# Nanobody variants against a Nocardia YbaB/EbfC family protein

The target is a YbaB/EbfC DNA-binding family protein from Nocardia.

Target sequence: MIGEQWAQLEAAAHARLGHIRQLSDDLADIRIRHTAAGGSVTVTVDGAANLLDLELSEYISQMSPTEFARTVTDTAAAAARLALARRAALIEEFNGQMNSQR

Starting nanobody, numbered sequentially along the chain: DVQLVESGGGLVQPGGSLRLSCAASGFTVSSGAMGWFRQAPGKEREFIGAIIGRRGYTFYAVSEWGRFTISRDNSKNTLYLQMNSLRPEDTAVYYCAAHGRLRISPGGKFDYWGQGTLVTVSS

Computed backbone of the complex, before any changes:
């Protein structure tokens, strides 16, 4: 009887660790590619909204420095909002999974 | 046959200034993007900033705000990094990097890399 309860506790712990690892992998895999300014600015961020890549078209040569800075900042902010929303959704799903296992 | 050669590294006192150069060959410095990275001992390579396009727009990592300035001289096909108010934690190997297109990759996926120049900040 005690050995069966111990085995069930070990199985539950392994399942919980598996869910934690899956969440960690899912968070690490978040990539948001967001394009704005008529296609002239594309930003890629990770799940923590760290900038991974910035792609520009030749049109940026026609922007003033102020317009360029604002455009890049706005594009990056939009990407960051999408990344944080994806992160939150994954955490919510994880919490639901942990609750259903009880 | 793109080559990027950094120079200007050396020993400097805390609070001092240093200007690094990156001479490019086989690549026109105004036709794409160029950037600076550094790697301190035992740490990940760190993006400093980049200059992009014919108009030379600059983009800097937040952590380097105000102390470092990126510029270039198109007639000499050379990229520069001016470093002011240097601190011991700025000690690192500094790398020049380039893309042949209008793309900046703070994660370090540039097409071309120099071999690096050592900057040591110490009294």
């Amino acid at each position: 009887m005690i050995g069966e309860q111990w085995a069930q506790l070990e199985a539950a712990a392994h399942a919980r660790l598996g869910h934690i690892r899956q969440l960690s992998d899912d968070l690490a895999d978040i990539r948001i590619r967001h394009t704005a300014a008529g296609g002239s600015v594309t930003v890629t961020v990770d799940g923590a909204a760290n900038l991974l890549d910035l792609e520009l078209s030749e049109y940026i040569s026609q922007m003033s420095p102020t317009e360029f800075a604002r455009t890049v900042t706005d594009t990056a902010a939009a990407a960051a909002r999408l990344a944080l929303a994806r992160r939150a959704a994954l955490i919510e799903e994880f919490n639901g999974q942990m609750n259903s296992q009880r | 046959d793109v080559q990027l050669v950094e120079s200007g590294g050396g020993l400097v006192q805390p609070g001092g200034s240093l200007r690094l150069s990156c001479a490019a060959s086989g690549f026109t410095v105004s036709s794409g993007a160029m950037g600076w990275f550094r790697q301190a001992p035992g740490k990940e390579r760190e993006f400093i900033g980049a200059i992009i396009g014919r108009r030379g727009y600059t983009f800097y990592a937040v952590s380097e705000w105000g102390r470092f300035t990126i510029s270039r001289d198109n007639s000499k096909n050379t990229l520069y990094l001016q470093m002011n108010s240097l601190r011991p934690e700025d000690t690192a190997v500094y790398y020049c990097a380039a893309h042949g297109r209008l793309r900046i990759s703070p994660g370090g996926k540039f097409d071309y890399w120099g071999q690096g120049t050592l900057v040591t900040v110490s009294s």

All structures and binding outcomes are predictions from a modeled interface, not measurements.

## 1. Glycine 107 to leucine

With glycine 107 changed to leucine in CDR3, the binder is predicted to outperform its parent, the starting design. Gly107 only grazes target Leu52, whereas leucine packs against it. This hydrophobic contact probably outweighs the accompanying loss of a hydrogen bond from binder Ser105 to target Asp53. The variant becomes the parent.

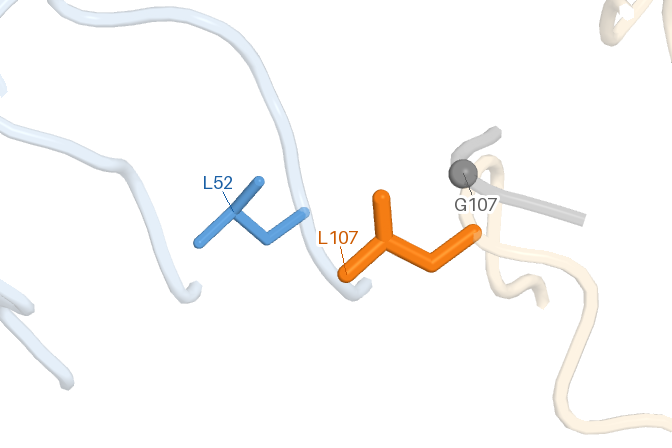
Glycine 107 to leucine beside target Leu52, with the old residue in gray, the new one in orange and the target in blue. These views use one predicted model apiece and draw its polar contacts as dashes; the text goes by what most predictions agree on, which may be fewer bonds.

## 2. Proline 106 to leucine

The proline 106 to leucine variant is predicted to bind about as strongly as the parent. Both CDR3 residues rest against target Leu51 and Leu52. Leucine, which has the amide hydrogen that proline lacks, adds a backbone hydrogen bond with Leu52. However, binder Ile104 loses its packing against target Leu54, possibly offsetting the gain. The parent is retained.

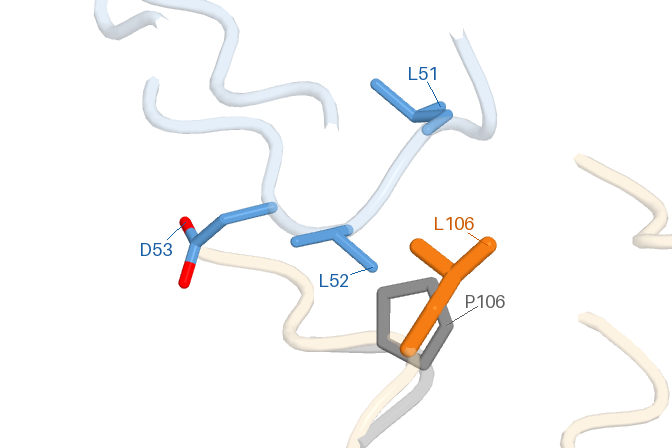
Proline 106 to leucine, with target Leu51, Leu52 and Asp53.

## 3. Proline 106 to isoleucine

The predicted affinity of the proline 106 to isoleucine variant is lower than the parent's. Isoleucine also forms the backbone hydrogen bond with target Leu52 and packs against that residue, but it gives up proline's contact with Leu51. A side chain branched so near the backbone may fit this surface poorly. The mutation is dropped.

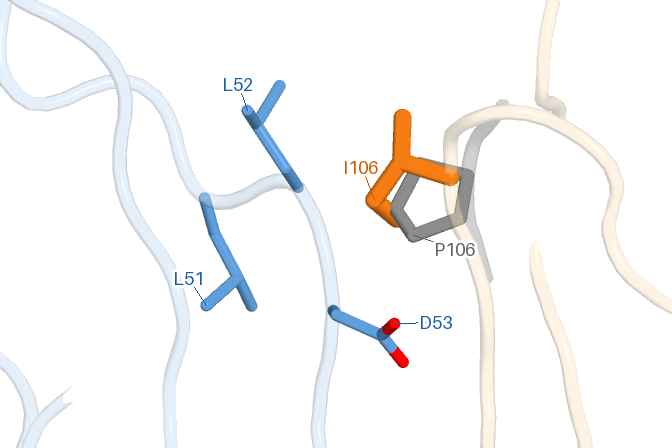
Proline 106 to isoleucine, with target Leu51, Leu52 and Asp53.

## 4. Arginine 103 to tyrosine

With arginine 103 changed to tyrosine, the binder is predicted to fall far short of the parent. In CDR3, Arg103 lies against target Asp53 and Glu55 and forms a salt bridge with Asp53. Removing a positive charge beside these acidic residues is a plausible cause, although the variant cannot be placed reliably on the target. Arg103 stays.

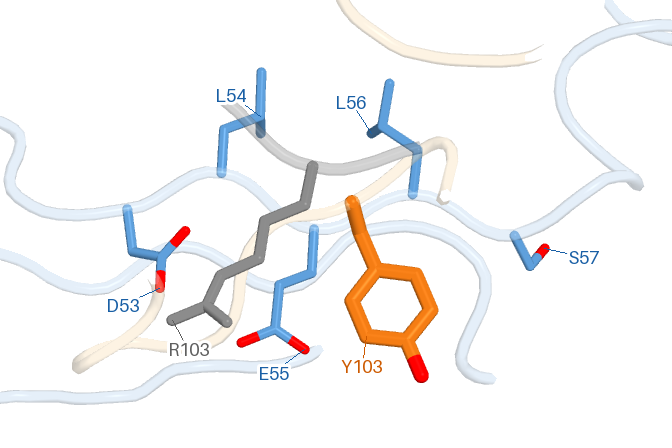
Arginine 103 to tyrosine, overlaid on the parent's pose, with target Asp53 through Ser57.

## 5. Tyrosine 57 to histidine

The tyrosine 57 to histidine variant is predicted to bind more strongly than the parent. In CDR2, Tyr57 hydrogen bonds to the backbone of target Met63 and contacts Pro65 and Phe68. Histidine bonds to the backbones of Ile60 and Met63 and packs against Ile60, Met63 and Phe68, suggesting that its smaller, polar ring fits this site better.

Elsewhere, binder Ile52, Phe59 and Leu102 gain contacts with target Ile60, Val72 and Ser57, respectively, while binder Arg55 loses a hydrogen bond to the backbone of target Ser61. The mutation is carried forward.

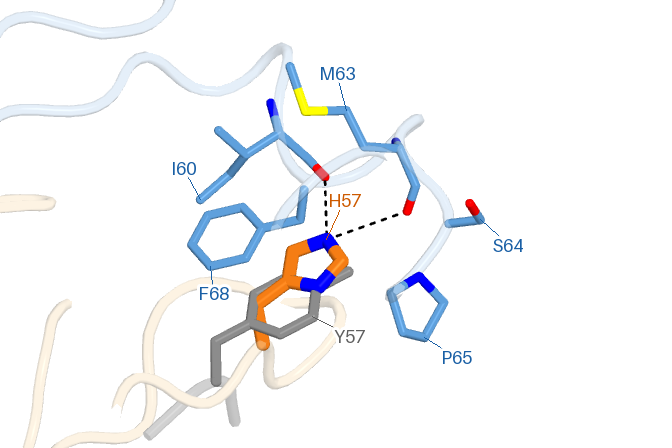
Tyrosine 57 to histidine, with target Ile60, Met63, Ser64, Pro65 and Phe68.

## 6. Isoleucine 104 to lysine

The computed affinity of the isoleucine 104 to lysine variant is far below the parent's. Ile104 in CDR3 meets Leu54, on a target strand, through a backbone hydrogen bond and side-chain packing. A charged group probably suits this hydrophobic contact poorly, but the modeled complex is too uncertain to assign contacts to lysine. The parent is unchanged.

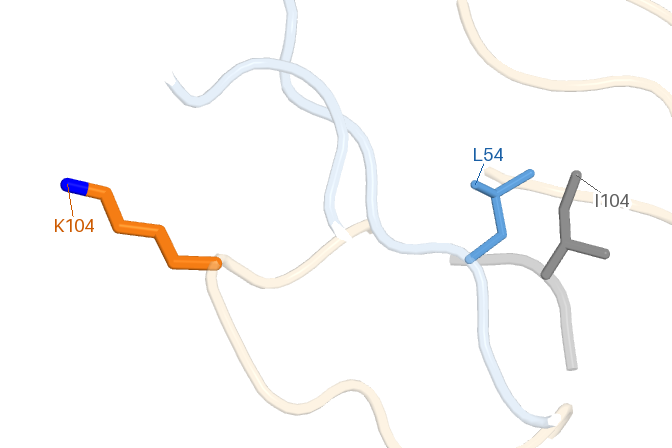
Isoleucine 104 to lysine, overlaid on the parent's pose, with target Leu54.

## 7. Arginine 55 to proline

With arginine 55 changed to proline in CDR2, the binder is predicted to underperform the parent. Arg55 lies against target Ser61 and, in this parent, hydrogen bonds to the backbone of target Met63. Proline keeps the Ser61 contact but cannot donate a hydrogen bond, which may explain the decline. Arg55 is retained.

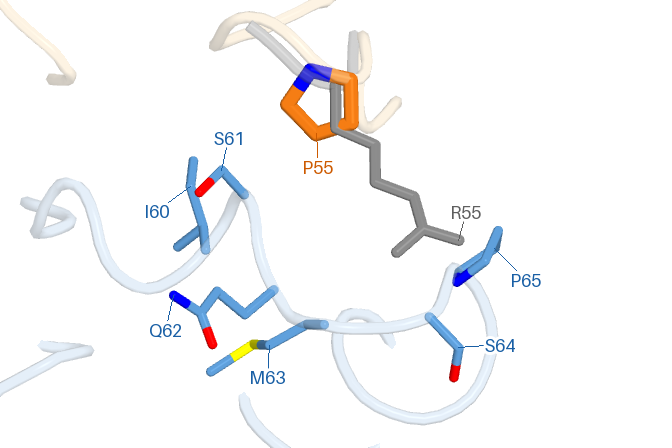
Arginine 55 to proline, with target Ile60 through Pro65.

## 8. Proline 106 to methionine

The proline 106 to methionine variant is expected to bind more strongly than the parent. Here Pro106 packs only against target Leu51, whereas methionine reaches Leu51, Leu52 and Asp53 and forms a backbone hydrogen bond with Leu52. Leucine and isoleucine make that bond without a net benefit, albeit in an earlier parent, so the advantage probably involves methionine's flexible, unbranched side chain. This variant becomes the parent.

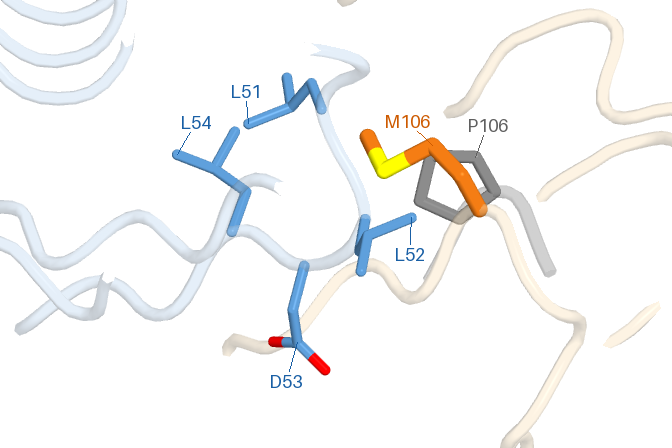
Proline 106 to methionine, with target Leu51 through Leu54.

## 9. Arginine 54 to serine

The predicted affinity of the arginine 54 to serine variant is about the same as the parent's. Arg54 in CDR2 forms a salt bridge with target Glu58 and a hydrogen bond with Ser61, while serine merely brushes Ser61. These polar interactions may contribute little overall, perhaps because water competes for them. The mutation is not adopted.

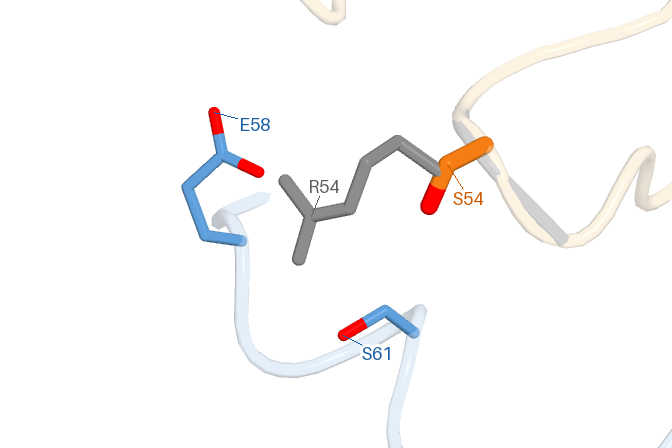
Arginine 54 to serine, with target Glu58 and Ser61.

## 10. Phenylalanine 59 to leucine

With phenylalanine 59 changed to leucine in CDR2, the binder is predicted to roughly match the parent. Phe59 sits against a hydrophobic patch of target Leu51, Leu54 and Val72. Leucine only skims Leu51 and Leu54, and binder Met106 loses its contact with target Asp53. A smaller nonpolar residue thus seems tolerable despite looser packing. Phe59 stays.

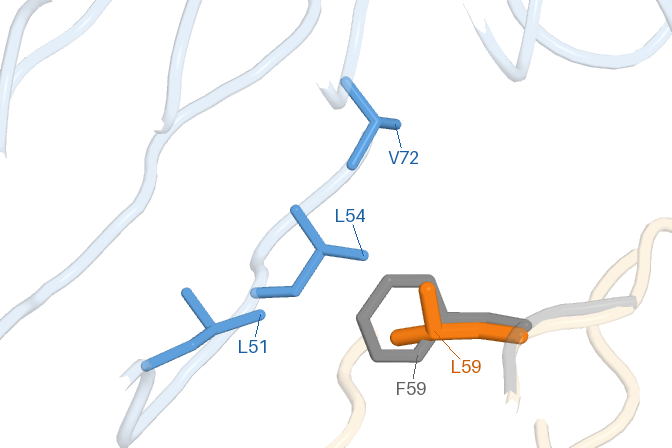
Phenylalanine 59 to leucine, with target Leu51, Leu54 and Val72.

## 11. Serine 105 to arginine

The serine 105 to arginine variant is predicted to bind less strongly than the parent. Either residue at this CDR3 position makes only marginal contact with target Leu52 and Asp53, and arginine gains no salt bridge to the nearby aspartate. The contacts do not explain the decline. Ser105 is kept.

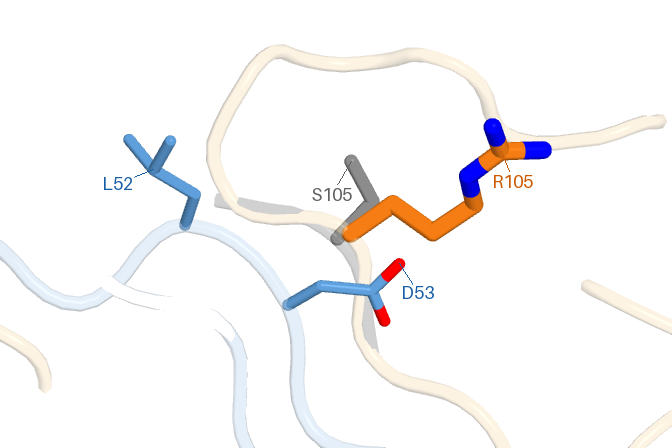
Serine 105 to arginine, with target Leu52 and Asp53.

## 12. Arginine 54 to glutamine

The modeled affinity of the arginine 54 to glutamine variant is close to the parent's. Glutamine loses the salt bridge to target Glu58 and the hydrogen bond to Ser61, and makes no persistent contact of its own. As with serine, the result suggests that these interactions are dispensable. The parent is retained.

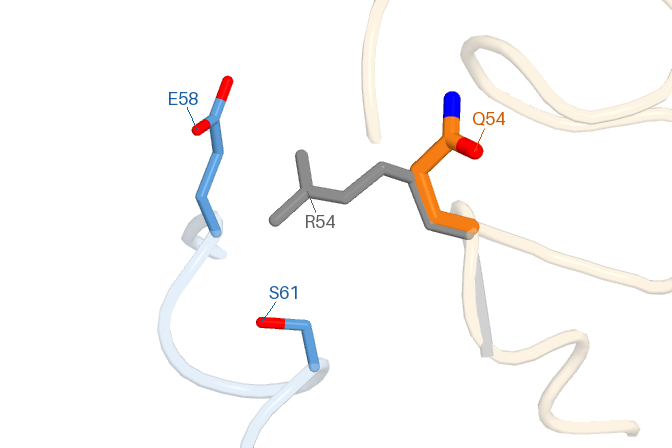
Arginine 54 to glutamine, with target Glu58 and Ser61.

## 13. Isoleucine 104 to leucine

With isoleucine 104 changed to leucine, the binder is predicted to underperform the parent by a wide margin. Leucine preserves the backbone hydrogen bond and packing with target Leu54. Binder Met106 loses its contact with target Asp53, but the same loss is tolerated in variant 10. The contacts therefore leave the large drop unexplained, although the altered branching may matter. The mutation is discarded.

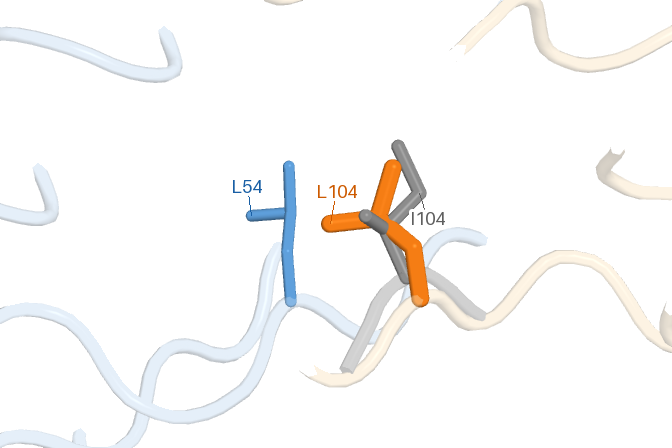
Isoleucine 104 to leucine, with target Leu54.

## 14. Isoleucine 104 to valine

The isoleucine 104 to valine variant is expected to bind about as strongly as the parent. Valine keeps the backbone hydrogen bond with target Leu54 but not the packing, and binder Ile52 loses its contact with target Ile60. Valine and isoleucine both branch at the beta carbon, which favors an extended backbone, so support for strand pairing may matter more here than packing. The parent is unchanged.

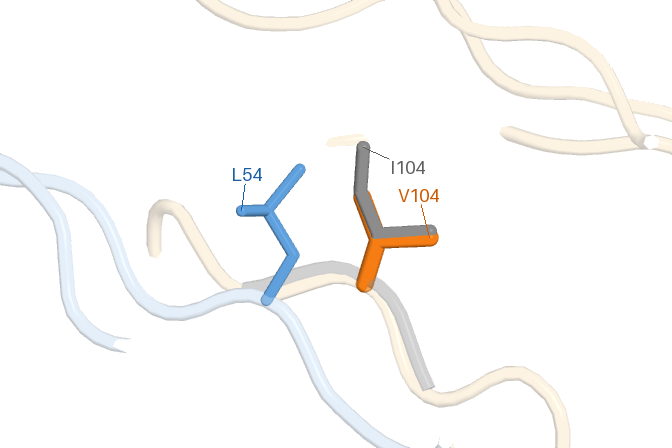
Isoleucine 104 to valine, with target Leu54.

## 15. Phenylalanine 59 to tyrosine

The predicted affinity of the phenylalanine 59 to tyrosine variant is far lower than the parent's. The binder shifts, and residue 59 leaves target Leu51, Leu54 and Val72 for His14, Leu17 and Arg21, hydrogen bonding to Arg21. Target Asp53 loses its salt bridge with binder Arg103 and its packing with binder Arg103 and Met106. The added hydroxyl may be hard to accommodate in the original hydrophobic patch. Phe59 is retained.

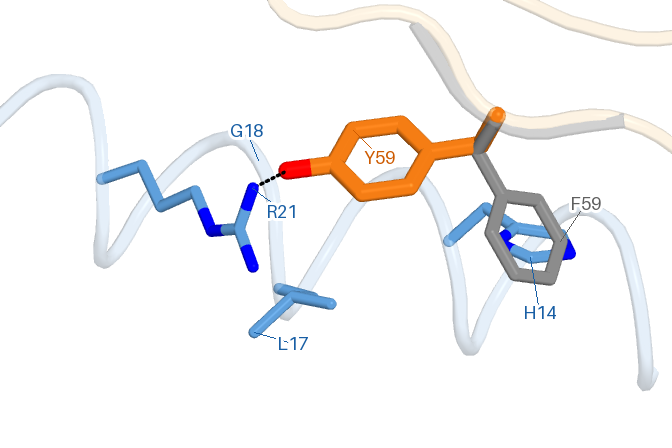
Phenylalanine 59 to tyrosine, with the parent overlaid on the new pose beside target His14, Leu17, Gly18 and Arg21.

## 16. Isoleucine 104 to tyrosine

With isoleucine 104 changed to tyrosine, the binder is predicted to perform far worse than the parent. No dependable arrangement of the complex emerges, so the fate of the backbone bond and packing with target Leu54 is unknown. Tyrosine is bulky and lacks beta branching, and either feature could disturb the pairing. Ile104 stays.

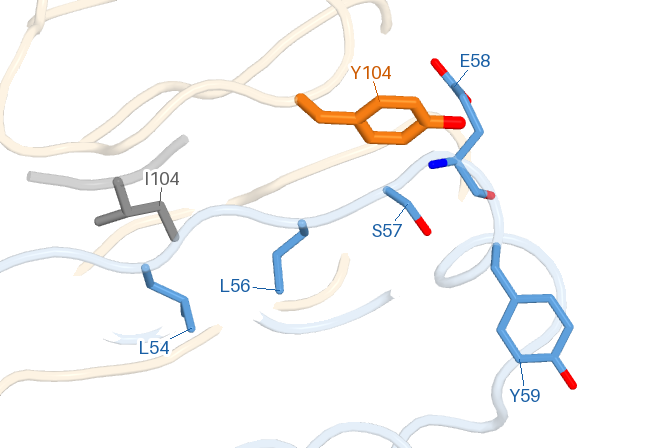
Isoleucine 104 to tyrosine, overlaid on the parent's pose, with target Leu54 and Leu56 through Tyr59.

## 17. Isoleucine 104 to phenylalanine

The isoleucine 104 to phenylalanine variant is predicted to bind much less strongly than the parent. Like leucine, phenylalanine retains the backbone bond and packing with target Leu54, while binder Met106 loses contact with target Asp53. These contacts do not account for so large a decline, but the result again fits a preference for beta branching. The mutation is not kept.

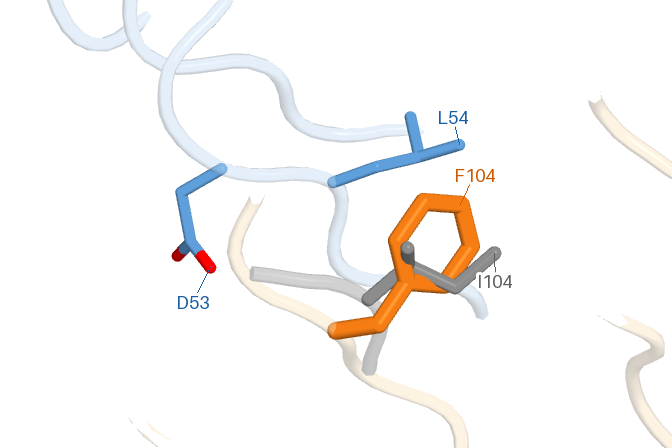
Isoleucine 104 to phenylalanine, with target Asp53 and Leu54.

## Final design and target preferences

The best design combines glycine 107 to leucine, tyrosine 57 to histidine and proline 106 to methionine. It is predicted to bind far better than the starting nanobody, and its interface is modeled with confidence.

Final sequence: DVQLVESGGGLVQPGGSLRLSCAASGFTVSSGAMGWFRQAPGKEREFIGAIIGRRGHTFYAVSEWGRFTISRDNSKNTLYLQMNSLRPEDTAVYYCAAHGRLRISMLGKFDYWGQGTLVTVSS

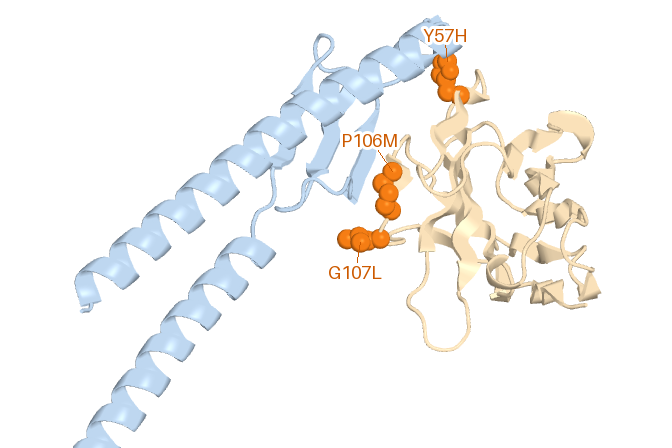
The final complex, with the target in pale blue, the binder in pale orange and the side chains that differ from the start as orange spheres.

The predictions favor a CDR3 that pairs with the target backbone, with binder Leu102, Ile104 and Met106 hydrogen bonding to target Leu56, Leu54 and Leu52, respectively. Along this binder segment they favor arginine at 103 opposite target Asp53, beta-branched isoleucine or valine at 104, flexible methionine at 106 and hydrophobic leucine at 107 against target Leu52.

In CDR2, they favor histidine at 57 and arginine at 55 for hydrogen bonds to the target backbone around Met63, and nonpolar phenylalanine or leucine at 59 facing target Leu51 and Leu54. Binder position 54 is permissive, accepting serine or glutamine despite the lost salt bridge.

The binder substitutions most strongly disfavored in the predictions are tyrosine at 59 or 103, and leucine, lysine, phenylalanine or tyrosine at 104. Proline at 55, arginine at 105 and isoleucine at 106 carry smaller but clear predicted costs.